Designing an antibody Fv against tubulin-specific chaperone A

The surface that the binder covers on tubulin-specific chaperone A, here from the CS clade, is helical. It mixes acidic and basic side chains with tyrosines and a few aliphatic residues.

The target sequence is: MSSTAELIKQCKVKTASVKRLHKEFLYYEKERDREQARVDKMKADNADASDLKQAENVLQESAMMIPQTRQRLEAAVAELQSFVSENEEDVKDTEELTAAKEMLAEIEKLFK

The starting Fv is: VH: EVQLVESGGGLVQPGGSLRLSCAASGFTFSDNRMSWVRQAPGKGLEWVSLIYVNSYTYYADSVKGRFIISRDNSKNTLYLQMNSLRAEDTAVYYCARVEVGFIMDVWGQGTTVTVSS VL: DIQLTQSPSFLSASVGDRVTITCRASQGIKFDLAWYQQKPGKAPKLLIYGADVLDSGVPSRFSGSGSGTEFKLTISSLQPEDFATYYCQQMYQFPRLTFGQGTRLEIK

Co-folded model of the target and the binder:
């Protein structure tokens, strides 16, 4: 059985994990979009085939990270949701619980 | 235990060349983009160059055409070939691991390049 | 290129103080900003990315805020090891990455 102080620390750590993965997911999407635009421009300009292949490999690397990061984000969200459901009364009226709920609400929009 | 160690700095005359190395350990080097950043004495940080996993490269305008970034994934080593060196290239040169969002989450200790006659 | 201007360039403070450093971008960069700490003779250390996300292992007394053109790094209760130079960096204009000129934080 964890002390209240331990639970508050856990709440903060789990919230920080969700926050980090959410930002990383957004960065991977932006990176993919930028690399896609570069590939599209190279195709329109009839760029050298070797250069285009290199650009397509960079795009593929960026795009692969999106589903992987989404899966990690979904797992972190589920863990935070379960923590809040189980421990809400024990960490009631804390800034850490408020931050956790705000983060979960923000992410809910992403997953619908 | 993630570590980056730069070497190859020294004193060189204007117009000369130097090759910097950055030895990486404690992570899968071939999975990461890498960058060089420099800092002139008493000045701030200046991005120099970046290389992708597949060796696609980008350069700051101040070094384009003179510096060549490269990597050897079999040796876990990043390189910077610096040609046609100028006094304004005098700096501590850091290598850095580039993570998602183009943040530089691990830096080496730096190697000093002095361009002077 | 996007220019980043930090204010103040120099700050003197006491252990225990709350300190805020501002970074202003010459054009909007959304949340594509990182903060680094550099001690004399040492390499920079990443503190914050995405404007407000702490890197792993960074003490919780550090926080970041802002979006668009104005960003802040706050240290809620200054510790002796926090006396350093702080740099912001934008990555909105990838691959052209630029740093602020730095803010030197010294003990009063």
């Amino acid at each position: 059985m964890s002390s209240t102080a331990e639970l508050i620390k856990q709440c903060k750590v789990k919230t920080a994990s969700v926050k980090r993965l959410h930002k990383e997911f957004l960065y991977y999407e932006k990176e993919r979009d930028r690399e896609q635009a570069r590939v599209d421009k190279m195709k329109a300009d009839n760029a050298d085939a070797s250069d285009l292949k290199q650009a397509e490999n960079v795009l593929q690397e960026s795009a692969m990270m999106i589903p992987q990061t989404r899966q990690r984000l979904e797992a972190a969200v589920a863990e935070l949701q379960s923590f809040v459901s189980e421990n809400e009364e024990d960490v009631k009226d804390t800034e850490e619980l408020t931050a956790a709920k705000e983060m979960l609400a923000e992410i809910e929009k992403l997953f619908k | 235990e993630v570590q980056l160690v730069e070497s190859g700095g020294g004193l060189v005359q204007p117009g000369g060349s130097l090759r910097l190395s950055c030895a990486a350990s404690g992570f899968t080097f071939s999975d990461n983009r890498m960058s060089w950043v420099r800092q002139a004495p008493g000045k701030g940080l200046e991005w120099v160059s970046l290389i992708y996993v597949n060796s696609y490269t980008y350069y700051a305008d101040s070094v384009k055409g003179r510096f060549i970034i490269s990597r050897d994934n079999s040796k876990n080593t990043l390189y910077l070939q610096m040609n046609s060196l100028r006094a304004e290239d005098t700096a501590v040169y850091y290598c850095a691991r580039v993570e998602v969002g183009f943040i530089m989450d691990v830096w080496g200790q730096g190697t000093t390049v002095t361009v002077s006659s | 290129d996007i220019q980043l201007t930090q204010s103040p360039s120099f700050l003197s403070a006491s252990v225990g103080d709350r300190v805020t450093i501002t970074c202003r971008a010459s054009q909007g960069i959304k949340f594509d900003l990182a903060w680094y700490q550099q001690k004399p003779g040492k390499a920079p250390k990443l503190l914050i990315y995405g404007a407000d996300v702490l890197d792993s292992g960074v003490p919780s007394r550090f926080s970041g805020s802002g979006s668009g053109t104005e960003f802040k790094l706050t240290i809620s209760s200054l510790q002796p090891e926090d006396f350093a130079t702080y740099y912001c960096q934008q990555m909105y204009q990838f691959p052209r990455l630029t740093f602020g000129q730095g803010t030197r934080l010294e003990i009063k």

Binder residues carry HC or LC for the heavy or light chain, numbered sequentially along each, and unprefixed residues belong to the target. Every structure here, and the effect of every edit, is inferred by computation rather than measured. Each mutant is compared with the parent, the best design so far. The first parent is the starting Fv, which cannot be placed reliably on the target.

Predicted binding after HC V100→S remains comparable. The edit trades a small hydrophobic side chain in CDR-H3 for a polar one, but neither version settles into a dependable pose, so there are no contacts to interpret. The parent stays.

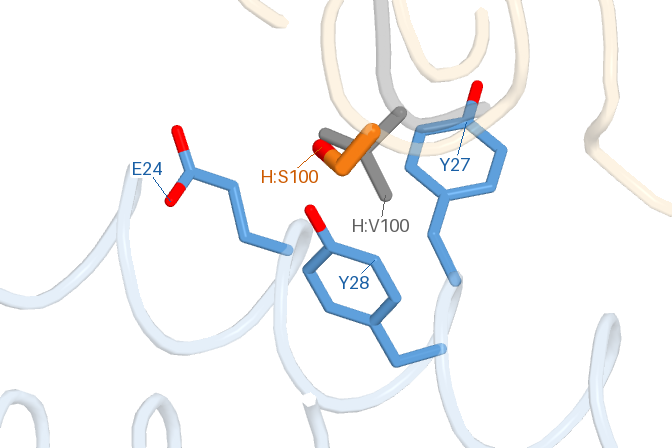
HC V100→S near E24, Y27 and Y28, with the old side chain gray, the new one orange and target residues blue. Here and below, any dashes link polar atoms that lie close in one sampled model; the text follows the consensus of the predictions, so the two can differ.

In a word, the prediction for LC F31→I + LC Y49→H is neutral. The framework histidine lies against K23, while the isoleucine in CDR-L1 finds no consistent partner. That contact brings no evident advantage, and neither edit is kept.

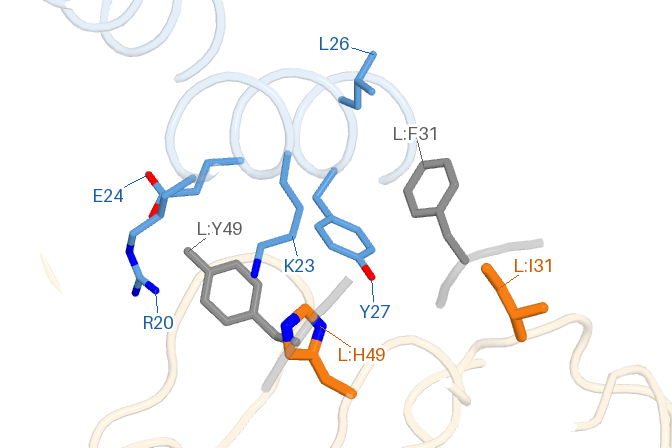
LC Y49→H + LC F31→I near R20, K23, E24, L26 and Y27.

Compared with the parent, the mutant carrying LC D32→L shows a loss of predicted affinity. It removes a negative charge from CDR-L1, but with both poses uncertain, contacts cannot explain the loss. The aspartate stays.

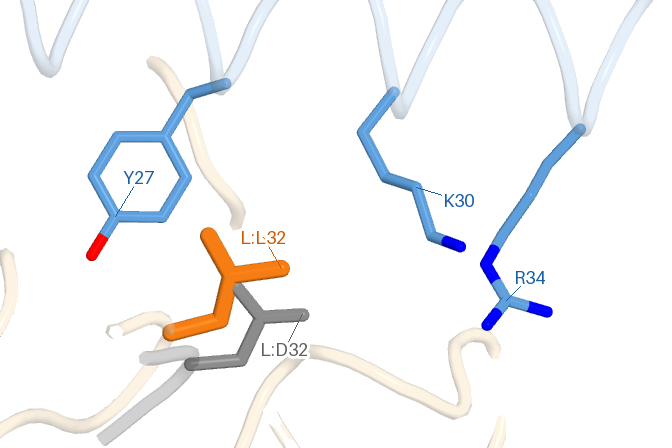
LC D32→L near Y27, K30 and R34.

Modelled binding deteriorates after HC R33→S + HC N54→Q + LC G50→Y. CDR-H1 loses a charge, CDR-H2 gets a longer amide, and CDR-L2 gets a ring where it had no side chain. The placement is still unreliable, so the cause is unclear. All three are dropped.

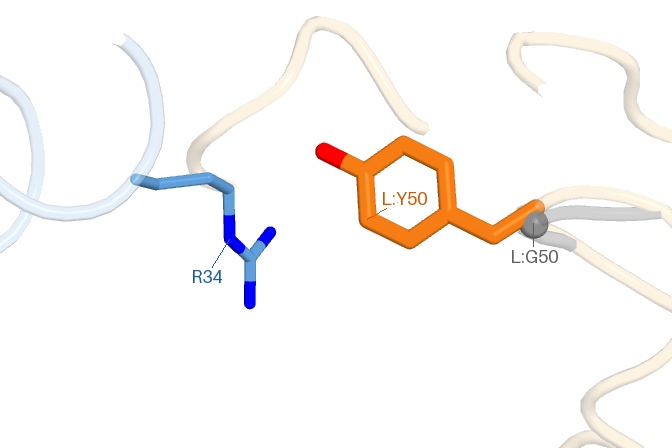
LC G50→Y near R34, with the parent laid onto the mutant's pose.

For HC V53→R, the computed verdict is better. Where the valine had no definable contacts, this CDR-H2 arginine rests against E61 and forms a salt bridge with it. A long, positive side chain suits an exposed glutamate and plausibly gives the Fv an anchor. Since the edit comes alone, it earns the credit, and this mutant becomes the parent.

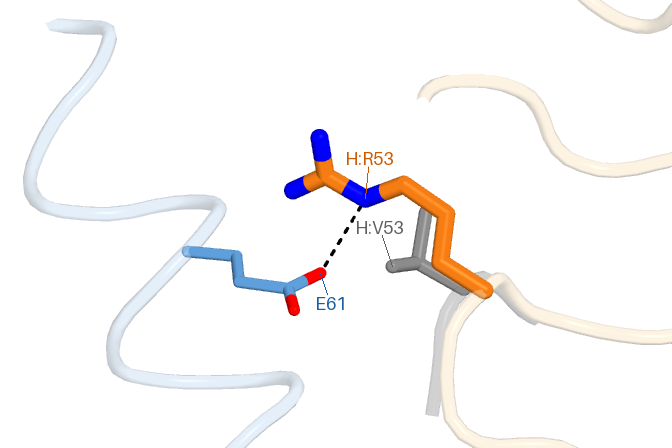
HC V53→R beside E61.

The mutant with HC V100→P + LC M91→Q gains predicted affinity. The proline keeps the valine's contacts with E24 and Y28 but gives up Y27, and the CDR-L3 glutamine only grazes Y27 and R34, as the methionine did.

The larger change is a shift in pose. HC Y52 now meets E61, HC R53 reaches M65, and HC Y56 leaves R38 for N57, while LC F31 lets go of K23 and Y27. Better seating of CDR-H2 may explain the gain, though neither edit can be credited alone. Both carry forward.

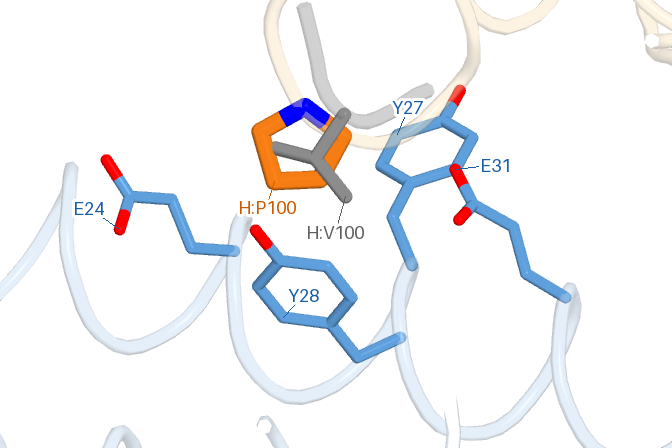
HC V100→P near E24, Y27, Y28 and E31.

After HC N54→D + LC Y92→F, predicted binding weakens. The asparagine lay against E61, whereas the aspartate has no lasting contact. In CDR-L3, phenylalanine leans on R34 just as tyrosine did. Repulsion between the new carboxylate and E61 is a reasonable suspect, although the lost hydroxyl could also matter. The parent is unchanged.

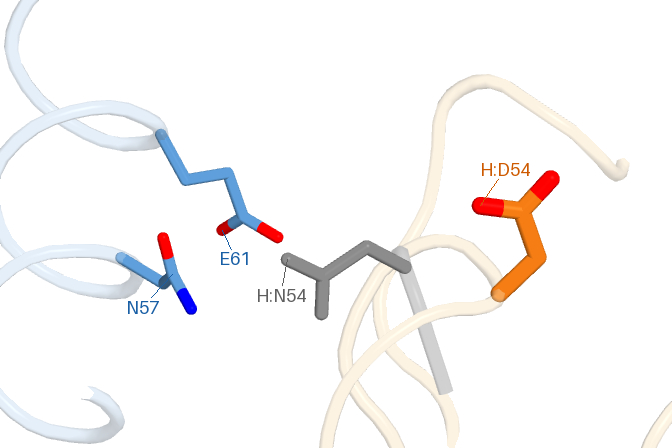
HC N54→D near N57 and E61.

The prediction for HC Y58→W + LC P95→L is much worse. In the parent, the CDR-H2 tyrosine sits against Q54 and V58, and the CDR-L3 proline brushes R38. The mutant has no dependable placement at all. The larger ring may not fit, or the loop may need proline's rigidity, and both edits are discarded.

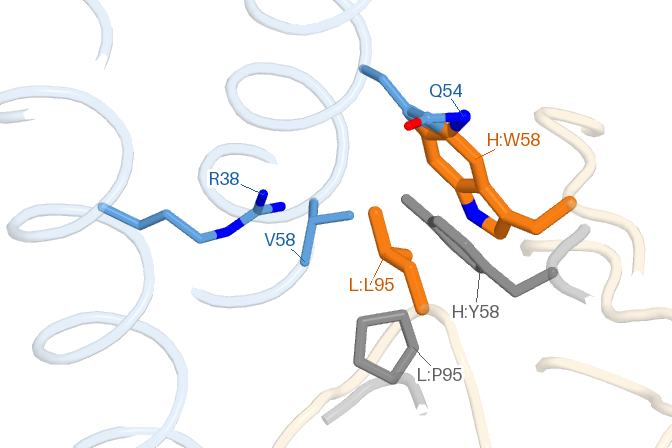
HC Y58→W + LC P95→L near R38, Q54 and V58.

Relative to the parent, HC Y58→W + HC E99→Y loses computed affinity. The tryptophan fails to hold Q54 and V58. The new CDR-H3 tyrosine removes a like-charge pairing with E24 but makes only glancing contact there. Packing of HC R53 against E61 and of LC Y92 against R34 also disappears. Tryptophan at HC 58 now features in two setbacks, which suggests a poor fit without isolating it. Neither edit is retained.

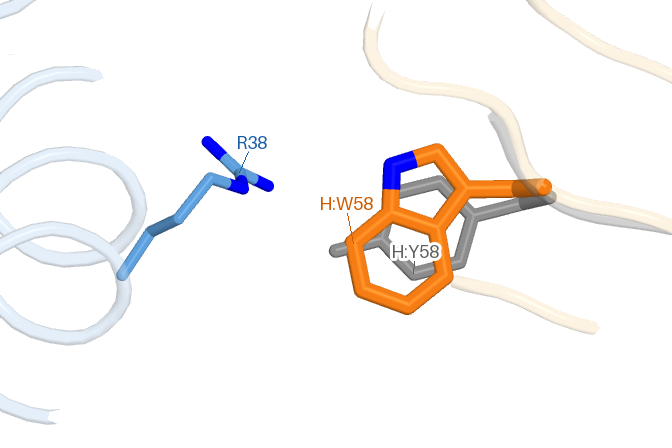
HC Y58→W near R38, with the parent laid onto the mutant's pose.

Modelled binding deteriorates sharply after HC Y52→T + HC R53→E + HC Y58→N. In the parent, these tyrosines cover Q54, V58 and E61, while the arginine hydrogen-bonds to Y28, pairs with E61 and lies against M65. The mutant can no longer be placed reliably. Removing two rings and reversing the charge facing E61 probably dismantles the CDR-H2 anchor, so the parent stands.

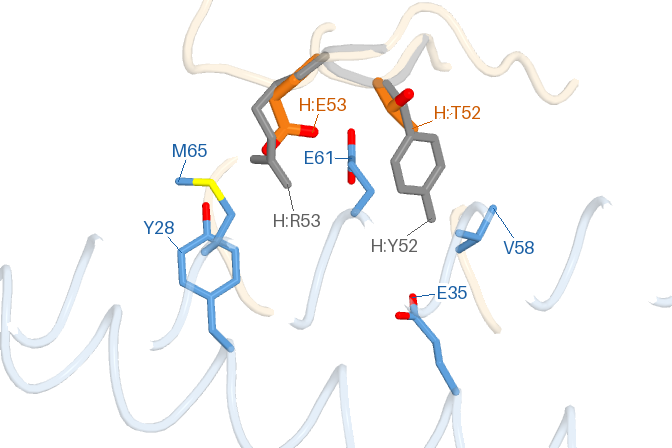
HC R53→E + HC Y52→T near Y28, E35, V58, E61 and M65, with the mutant laid onto the parent's pose.

Summed up in a word, LC Y49→L + LC F94→L is worse in the prediction. LC Y49 hydrogen-bonds to K23 and lies along K23 and Y27, but its replacement touches R20 instead. LC F94 in CDR-L3 spans E31, R34 and E35, whereas leucine just skims R34.

LC D32 and LC G50 pick up contacts with Y27 and K23 respectively, but HC R53 loses its salt bridge and M65, and HC Y56 loses N57. Flat rings seem to cover these long side chains better than leucine does. Both edits are set aside.

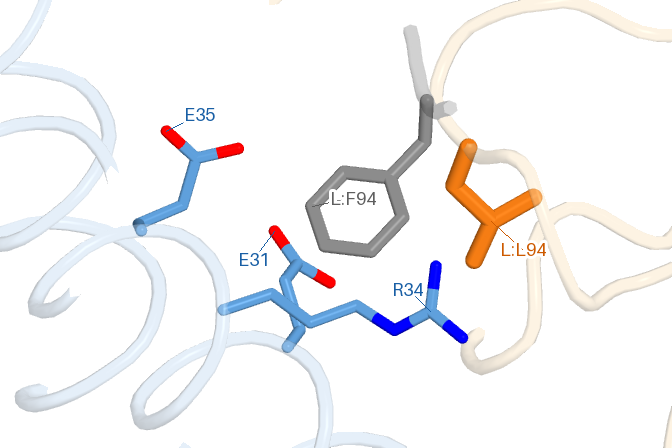
LC F94→L near E31, R34 and E35.

The mutant carrying HC N54→K + LC V53→A + LC F94→Y shows a gain in predicted affinity. The lysine lightly touches E61 and M64, and LC 53 in CDR-L2 has no regular contact before or after. The tyrosine keeps E31 and R34 but not E35, and a backbone hydrogen bond between HC G101 and E31 is lost.

These contacts do not explain the gain. A positive charge near E61 may help, which would fit the earlier setback with aspartate. All three edits enter the parent.

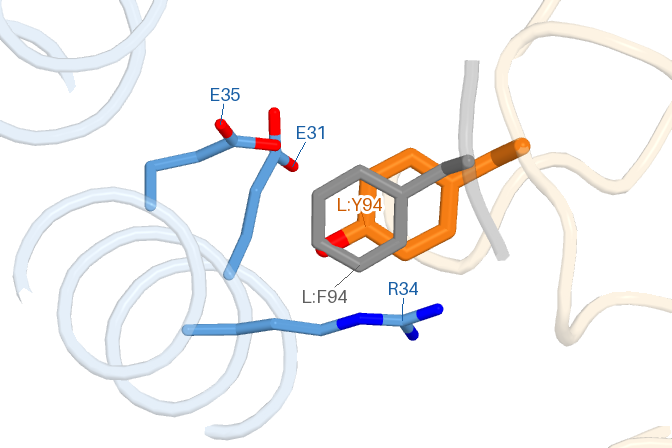
LC F94→Y near E31, R34 and E35.

Predicted binding falls steeply after HC R53→V + HC Y58→N + LC Y94→R. Valine still touches E61 and keeps the backbone hydrogen bond, but loses the salt bridge, Y28 and M65. Asparagine reduces a hydrogen bond with Q54 to a faint touch. The new arginine pairs with E35 and makes a backbone hydrogen bond with R38, yet brings positive charge close to R34 and R38.

The pose shifts, with HC R33 pairing with E61, HC K54 settling against M64, and LC D32 losing its salt bridge to K30. New salt bridges evidently need not compensate for lost ones, and the mutant is dropped.

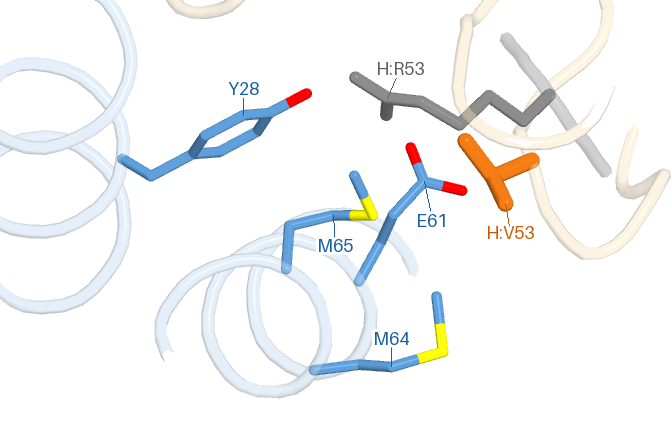
HC R53→V near Y28, E61, M64 and M65.

The computed verdict on HC R53→Y + HC Y56→R + LC Y94→F is far worse. The parent's contacts from HC R53 to Y28, E61 and M65, from HC Y56 to N57 and V58, and from LC Y94 to E31 and R34 give way to an uncertain pose. Phenylalanine at LC 94 served in earlier parents, so the CDR-H2 edits are the likelier cause. None is kept.

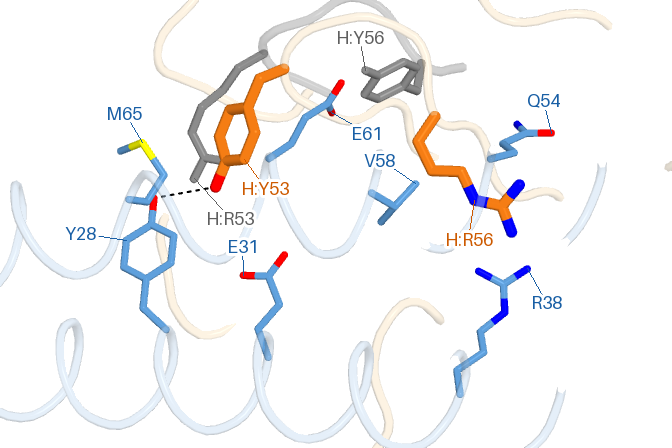
HC R53→Y + HC Y56→R near Y28, E31, R38, Q54, V58, E61 and M65.

Compared with the parent, HC E99→D + HC P100→F gains modelled affinity. The shorter acid keeps the salt bridge to R20 that the glutamate has in this parent, and remains close to the like-charged E24. Phenylalanine retains E24, Y27 and Y28, all now touched by the proline, and extends to R20. HC D105 also forms a salt bridge with R20. Broader ring packing and fuller pairing of R20 probably contribute, and the two edits are adopted together.

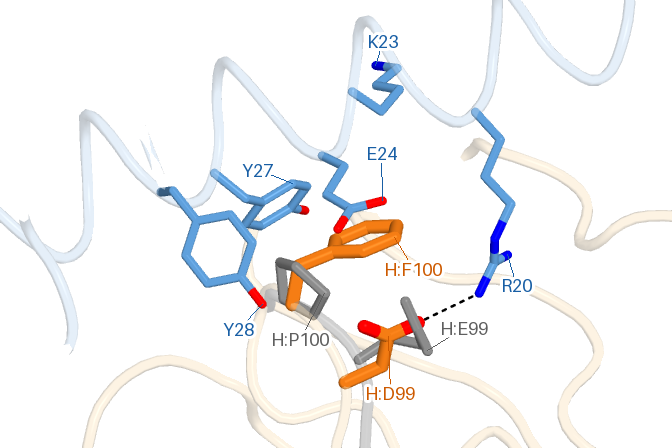
HC P100→F + HC E99→D near R20, K23, E24, Y27 and Y28.

Expected binding deteriorates greatly after HC Y52→Q + HC Y56→L. Both replacements still touch V58, but HC 52 loses E61, and HC 56 loses Q54 and N57. Backbone hydrogen bonds also vanish, from HC R53 and HC K54 to E61 and from HC T57 to Q54. LC D32 and LC Q91 gain hydrogen bonds to Y27, without making up the difference. The rings appear to hold the whole loop against the helix, and they stay.

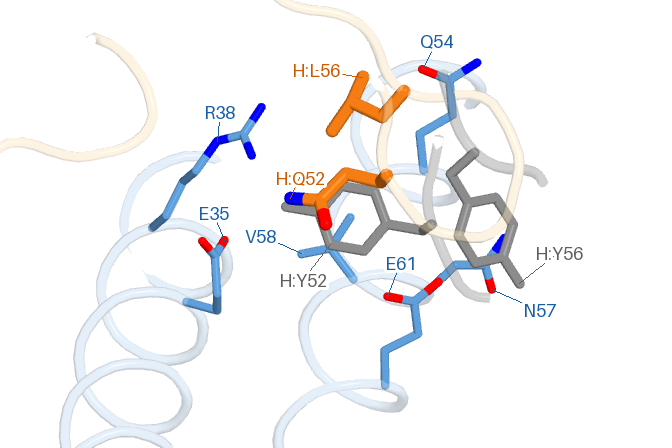
HC Y56→L + HC Y52→Q near E35, R38, Q54, N57, V58 and E61.

For LC Y49→W + LC Q91→Y, the prediction is much worse. Tryptophan keeps K23 but loses Y27, while the new tyrosine turns a marginal contact with Y27 into packing and a hydrogen bond. Farther away, HC T57 and HC Y58 lose contacts with Q54, and HC D105 loses R20. Extra bulk near Y27 may disturb the seating of the heavy chain. Neither edit is kept.

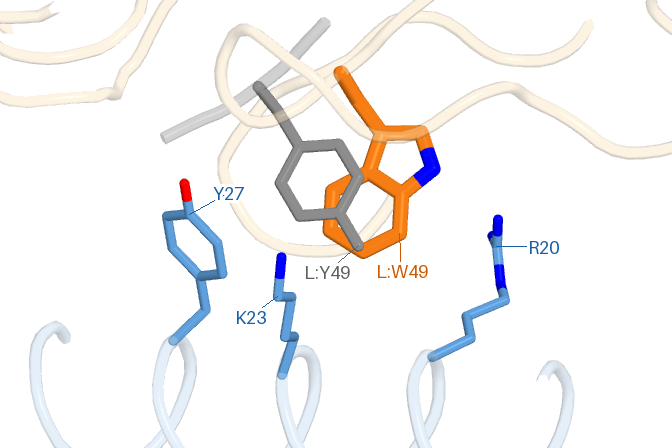
LC Y49→W near R20, K23 and Y27.

The best design overall carries HC V53→R + HC N54→K + HC E99→D + HC V100→F + LC V53→A + LC M91→Q + LC F94→Y. It is predicted to bind far better than the start, with a confidently modelled interface.

Its sequence is: VH: EVQLVESGGGLVQPGGSLRLSCAASGFTFSDNRMSWVRQAPGKGLEWVSLIYRKSYTYYADSVKGRFIISRDNSKNTLYLQMNSLRAEDTAVYYCARVDFGFIMDVWGQGTTVTVSS VL: DIQLTQSPSFLSASVGDRVTITCRASQGIKFDLAWYQQKPGKAPKLLIYGADALDSGVPSRFSGSGSGTEFKLTISSLQPEDFATYYCQQQYQYPRLTFGQGTRLEIK

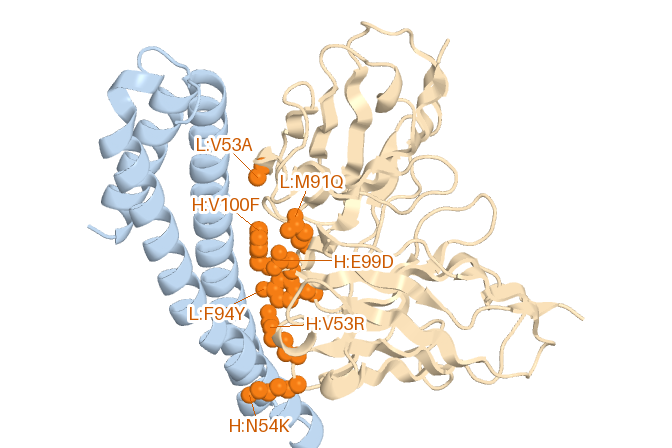
The whole final complex, with the target pale blue, the binder pale orange and side chains that differ from the start as orange spheres.

On this target, the predictions favor a CDR-H2 with arginine at HC 53, pairing with E61 and reaching Y28 and M65. This is the one gain traced to a single edit. Around it they favor tyrosines at HC 52, HC 56 and HC 58, covering Q54, N57, V58 and E61, with lysine acceptable at HC 54. In CDR-H3, they favor phenylalanine at HC 100 across R20, E24, Y27 and Y28, and acids at HC 99 and HC 105 facing R20.

The favored interface also pairs HC R33 with E31 and LC D32 with K30. It places LC Y49 against K23 and Y27, and aromatic rings at LC 92 and LC 94 against R34.

Although most of the evidence comes from combined edits, the predictions argue against acids facing E61, arginine beside R34 and R38, replacing the CDR-H2 tyrosines, and added bulk at LC 49 and LC 91 together. They tend to disfavor a new local contact when it comes at the cost of CDR-H2's hold on the helix.